# A minibinder on the surface of DivK

The surface this binder covers spans helices, strands and loops, with nonpolar side chains lying among charged ones. It belongs to the polar-differentiation response regulator DivK from Paraburkholderia.

Target sequence: MCGRILLADHDDDALTCLANLLEGMGYETASTRSRDELLQAARDFQPNVVIVDHAMPGMDRHGVTAVLRARNPGHTMLLIALTGWGRSSDGDALIAAGYDVHLVKPVGVDQLRFILSMIDA

Starting binder, 90 residues: MSLKEKKKELRKLLDEAEKAYEEYRKNPKDTGIKKEYERLAMETAKLIMEVIREDKKFSKLLKDRREVLRVSFGGKKGLGKVKEWLDILN

Predicted starting complex, target first:
């Protein structure tokens, strides 16, 4: 049974690239481009993994991870935050904000495959 | 490799991963430093999985693989938490 991965990014090229990569690994994906779309799609798609570009508008607000979990009780999701290449990144702050994993673009194929393999079982 | 040896190696790996994370934070545009931190985070997760298979005390603290990923890829706080548990649960 392949997993379902929900993507959230306002950059269409980034969404397409990541979706193609994940689908090539055998995952089903859905792409969203706003905070509201993300929250709705999480209910409809019921993903195992959510990958959010943290630069997307509304993602810097406290509570997005809490809302995702509260609206989907009993459904476990791995929440991954992506930040841009070259930015000072604070993984501690993103973990405190409720994300499980922090990745910096560009995302390494081996790293992504490893992380996803940990949750497929 | 014995459980005691695996814990010693895990402590060494955690120290290395923390140093790599600090270098990454100081040099966020350096792709080599980024790759080294990512490699160490993956190795940390792998070794934690080996330890929790053999150590019931550790297994109770890391209830599922999401928790393993959280501490392995969670920056300084995540890595520090595992080091703290190694010191306490020796």
């Amino acid at each position: 049974m392949c997993g379902r991965i929900l993507l959230a990014d306002h950059d269409d090229d980034a969404l397409t690239c990541l979706a193609n990569l994940l689908e090539g690994m055998g995952y089903e994906t859905a792409s969203t481009r706003s905070r509201d779309e993300l929250l709705q799609a999480a209910r409809d798609f019921q993903p195992n993994v959510v990958i959010v570009d943290h630069a997307m508008p509304g993602m810097d607000r406290h509570g997005v991870t809490a809302v995702l979990r509260a609206r989907n009780p009993g459904h476990t999701m791995l929440l991954i935050a992506l930040t841009g290449w070259g930015r000072s990144s604070d993984g501690d702050a993103l973990i405190a904000a409720g994300y499980d994993v922090h990745l910096v673009k560009p995302v390494g194929v081996d790293q992504l495959r490893f992380i996803l393999s940990m949750i497929d079982a | 490799m014995s459980l005691k040896e695996k814990k010693k190696e895990l402590r060494k790996l955690l120290d290395e991963a923390e140093k790599a994370y600090e270098e990454y934070r100081k040099n966020p545009k350096d792709t080599g430093i980024k790759k080294e931190y990512e490699r160490l985070a993956m190795e940390t997760a792998k070794l934690i999985m080996e330890v929790i298979r053999e150590d019931k005390k550790f297994s109770k603290l890391l209830k599922d693989r999401r928790e393993v990923l959280r501490v392995s890829f969670g920056g300084k706080k995540g890595l520090g938490k595992v080091k703290e548990w190694l010191d306490i649960l020796n």

Every structure and effect on binding here is a computed estimate, plausible but unmeasured. Each design is made from the current lead, initially the starting binder, and compared with it.

## The loops around target W85

Q: Binder T31, in helix 2, rests against target W85. What does T31S do?

A: The design scores level with the current lead, and the edit is dropped. Serine still touches W85, so threonine's extra methyl group seems dispensable.

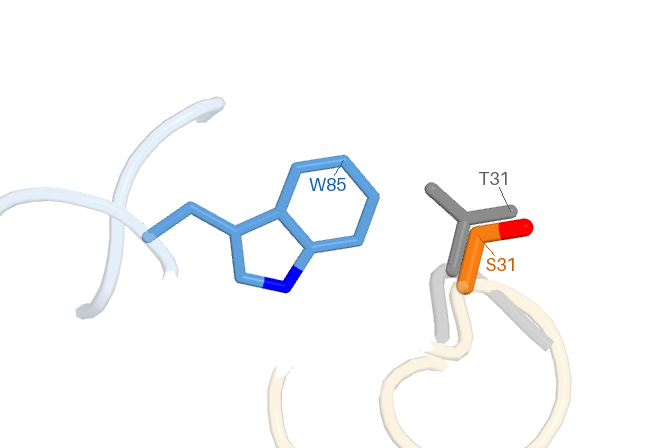
T31S beside target W85, with the old side chain gray, the new one orange and target residues blue. These views use one predicted model apiece and draw its polar contacts as dashes; the text counts only contacts that most of the models share.

Q: Binder R25, in helix 1, grazes target S88, S89 and D90. How does R25K fare?

A: Predicted affinity hardly moves, so arginine stays. Lysine brushes only S88. Exchanging one flexible cation for another probably matters little at such a loose contact.

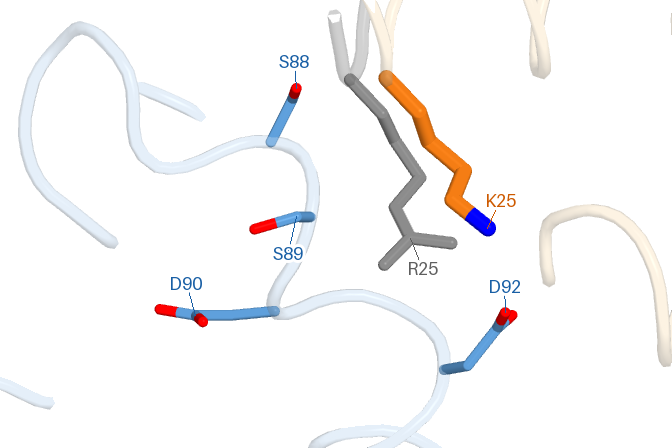
R25K with target S88, S89, D90 and D92.

## Around target F114 and M118

Q: Binder R65, in helix 4, lies against target M118 and A121. Binder K77, in helix 5, touches target D92 and forms a backbone hydrogen bond with it. What follows from R65M+K77L?

A: This is a poorer predicted binder, and both edits are discarded. M65 scarcely reaches M118, while L77 touches D92 without the hydrogen bond. Removing positive charge near acidic D92 may hurt, but the two edits' effects cannot be separated.

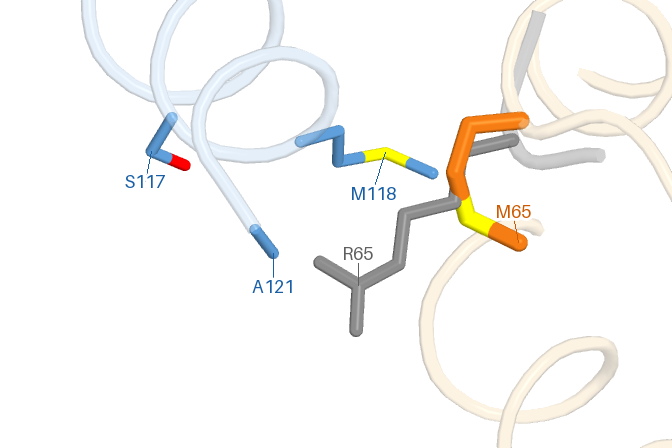
R65M with target S117, M118 and A121.

Q: Binder F73, in a loop, nestles against target V101, Q111, F114 and I115. What happens with R65M+F73V, which also replaces the arginine beside target M118 and A121?

A: The design scores far below the current lead and is set aside. No reliable bound arrangement emerges. R65M did not cause that in the previous pair, so suspicion falls on valine being too small for the ring's niche, though F73V is never tested alone.

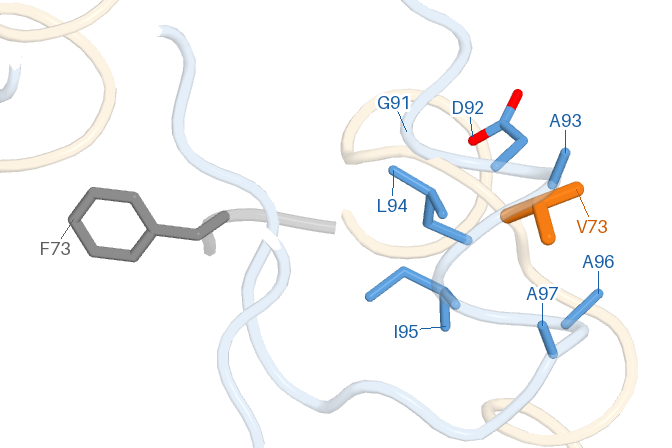
F73V, with the variant laid onto the earlier design's pose and target residues G91 through A97 drawn.

Q: Binder A45, in helix 2, sits against target F114. What is the effect of A45R?

A: Predicted affinity decreases sharply, and alanine stays. The binder's placement becomes uncertain. A long, charged side chain probably cannot fit where a methyl group meets the aromatic ring.

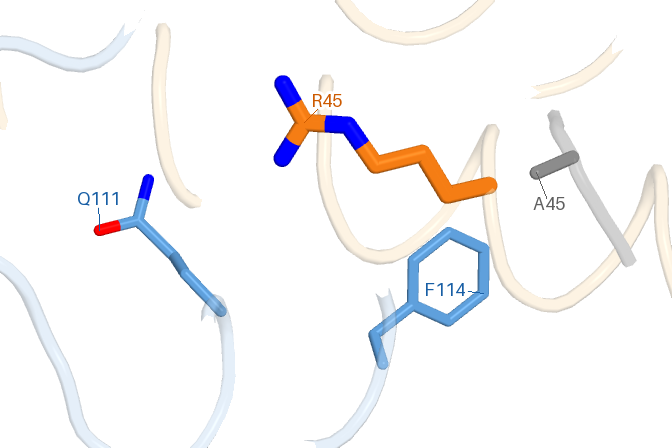
A45R with target Q111 and F114.

Q: Binder L69, in helix 4, contacts target L78, I115, M118 and I119. How does L69W compare?

A: It is a much poorer predicted binder and is not kept. The complex has no dependable geometry. Tryptophan suits nonpolar surroundings, but is probably too bulky for a hollow that leucine already fills.

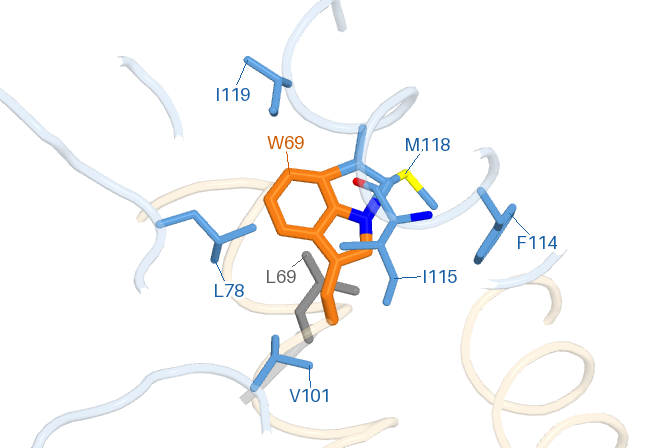
L69W among target L78, V101, F114, I115, M118 and I119.

## Binder helix 5 and the region of target I95

Q: Binder L79, in helix 5, has no lasting contact with the target. What does L79F do?

A: Predicted affinity increases greatly, and this design becomes the current lead. F79 makes no steady target contact either. Elsewhere, binder Y24 gains a hydrogen bond to the backbone of target R87, binder R25 bonds to target S88, and binder T31 leaves target W85. The ring may adjust the binder's internal packing, but the contacts do not establish a cause.

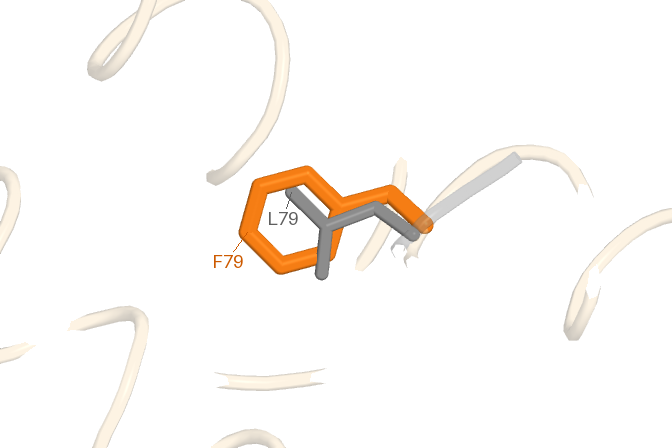
L79F, with no target residue near enough to draw.

Q: Binder G74, in a loop, lightly touches target G91, D92, I95 and H102. What comes of G74K?

A: The design scores far below the current lead, so glycine remains. Lysine presses on I95, while binder Y21 and Y24 lose their hydrogen bonds to the target backbone and Y24 leaves target V104. A side chain here may crowd the loop and shift the binder.

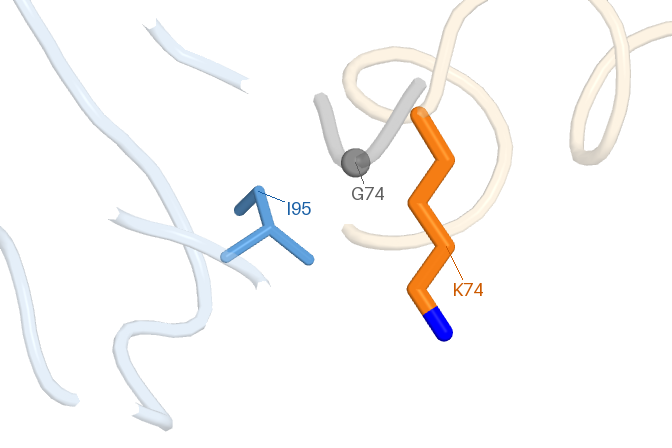
G74K beside target I95, with the old binder laid onto the new pose.

Q: Binder R70, in helix 4, lies against target I95 and forms a salt bridge with target D100. How does R70E fare?

A: Predicted affinity decreases steeply, and the edit is rejected. No trustworthy docking is found. Glutamate would face another negative charge at D100, probably turning attraction into repulsion.

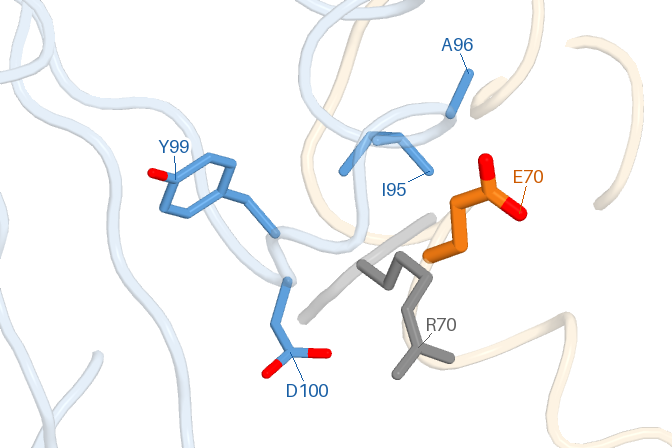
R70E, with the variant laid onto the earlier design's pose, near target I95, A96, Y99 and D100.

## Target V104 to Q111

Q: Binder K34, in helix 2, touches target V104 and hydrogen-bonds to the backbone of V104 and P106. What does K34R change?

A: The result is a poorer predicted binder, so lysine stays. Arginine loses those bonds and only skims P106. Although the charge is the same, its broad, flat tip seems to fit these backbone carbonyls less well than lysine's compact amine.

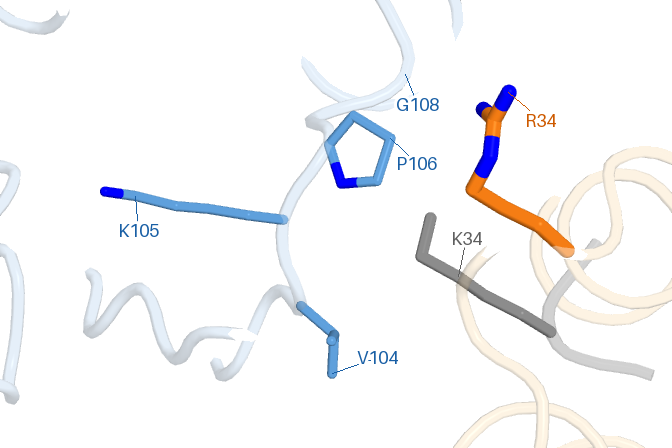
K34R with target V104, K105, P106 and G108.

Q: Binder A41, in helix 2, makes no consistent target contact. What happens with A41Q?

A: The design scores above the current lead and replaces it, carrying L79F along. Glutamine reaches target Q111 and forms a hydrogen bond. That amide pairing plausibly accounts for the gain, even as some contacts from binder helix 1 are lost.

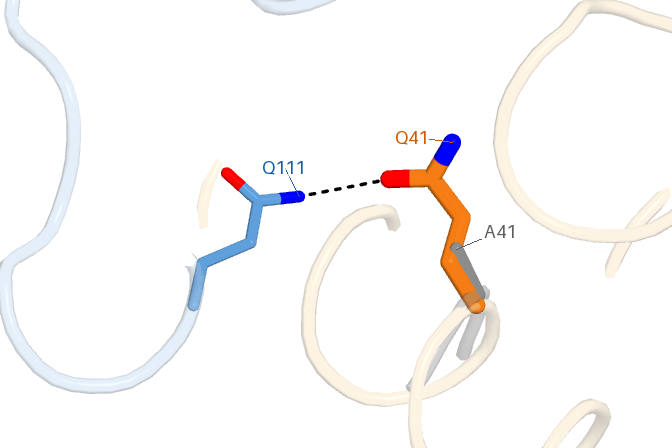
A41Q beside target Q111.

## Target L78, D100 and D92

Q: Binder R66, in helix 4, contacts target T76, L78 and D100, close to the like charge of target R69. What is the effect of R66H?

A: Predicted affinity is essentially unchanged, and the current lead stands. Of those partners, histidine keeps only L78. Relief from repulsion may offset the lost packing.

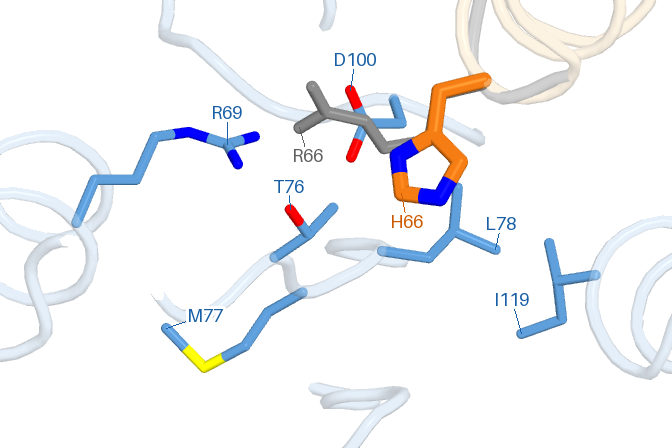
R66H with target R69, T76, M77, L78, D100 and I119.

Q: In the current lead, binder G74 forms a backbone-to-backbone hydrogen bond with target D92. How does G74S compare?

A: It scores below the current lead and is dropped. Serine keeps the bond and adds contact with target I95. Lysine also touched I95 and was a poorer predicted binder, suggesting that this loop needs glycine's small size or backbone freedom.

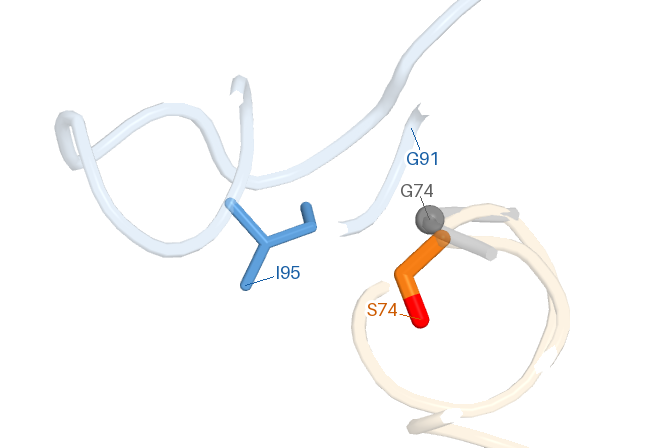
G74S with target G91 and I95.

## Binder helix 1 and the target's loops

Q: Binder Y24, in helix 1, now only brushes target V104, and binder D64, in a loop, has no stable target contact. What follows from Y24F+D64S?

A: This is a better predicted binder, and it becomes the current lead with both edits. F24 settles against V104, while S64 still has no steady partner. A nonpolar ring may suit valine, but neither edit is tested alone, and Y24 regained that contact in the previous two designs without a predicted benefit.

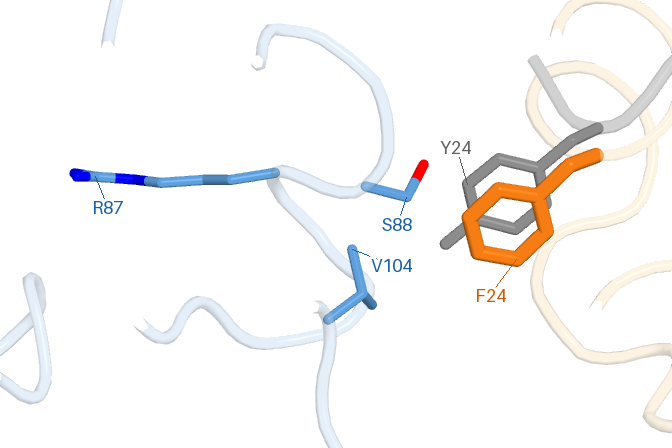
Y24F with target R87, S88 and V104.

Q: Binder R25 has no persistent target contact in the current lead. What does R25M do?

A: The design scores about even with the current lead, so arginine is retained. Methionine rests on target S88, but a nonpolar touch on a polar serine probably offers little.

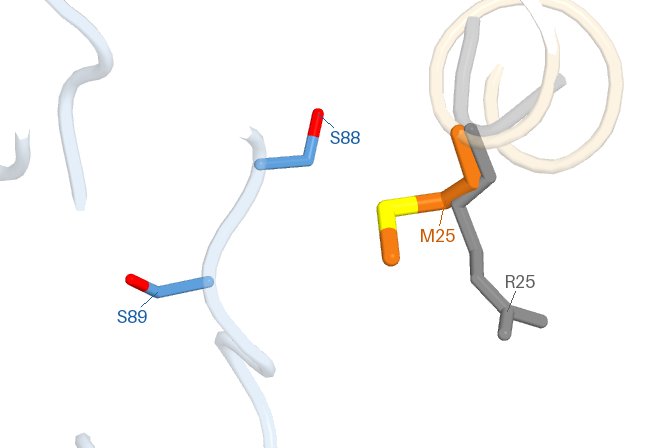
R25M with target S88 and S89.

Q: Binder K12 and E22, both in helix 1, lack steady target contacts. How does K12R+E22D fare?

A: Predicted affinity holds steady, and neither edit is adopted. Both new residues keep their predecessors' charges and remain off the interface, which likely explains the indifference.

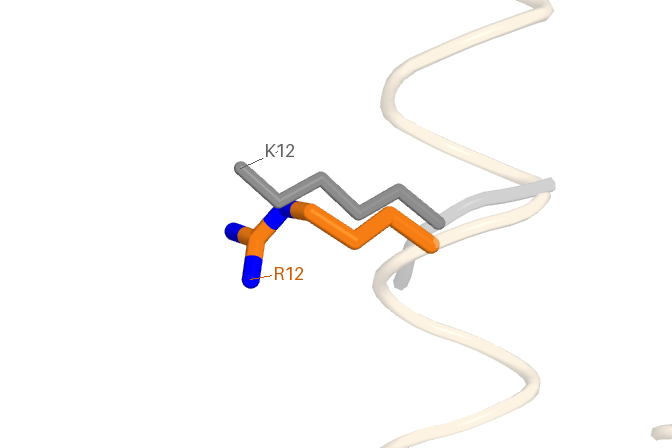
K12R, with no target residue close enough to show.

## What this surface favors

The best design carries Y24F+A41Q+D64S+L79F. It scores far above the starting binder, and its interface is predicted with confidence.

Its sequence: MSLKEKKKELRKLLDEAEKAYEEFRKNPKDTGIKKEYERLQMETAKLIMEVIREDKKFSKLLKSRREVLRVSFGGKKGFGKVKEWLDILN

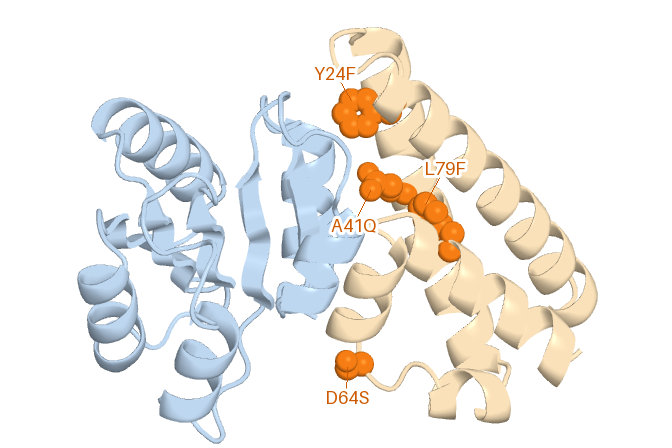
The whole final complex, with the target pale blue, the binder pale orange and side chains that differ from the start as orange spheres.

The predictions favor a closely fitted nonpolar center. Binder L69 and F73 cover the patch formed by target L78, V101, F114, I115, M118 and I119, with small binder A45 against F114. Leucine, probably a full aromatic ring, and alanine suit these three positions, respectively.

Around that center, they favor specific polar partners: binder R70 for target D100, binder K34 for the backbone of target V104 and P106, and binder Q41 for target Q111. Binder position 74 does best as glycine. F79 helps without steady target contact, and F24 with S64 is supported only as a pair. Binder R65 and K77 are worth keeping, though their separate roles are unresolved, while positions 25, 31 and 66 tolerate the replacements tried.

The predictions argue against extra bulk at binder positions 45 and 69, a side chain at 74, negative charge at 70, arginine at 34 and, less certainly, a small residue at 73.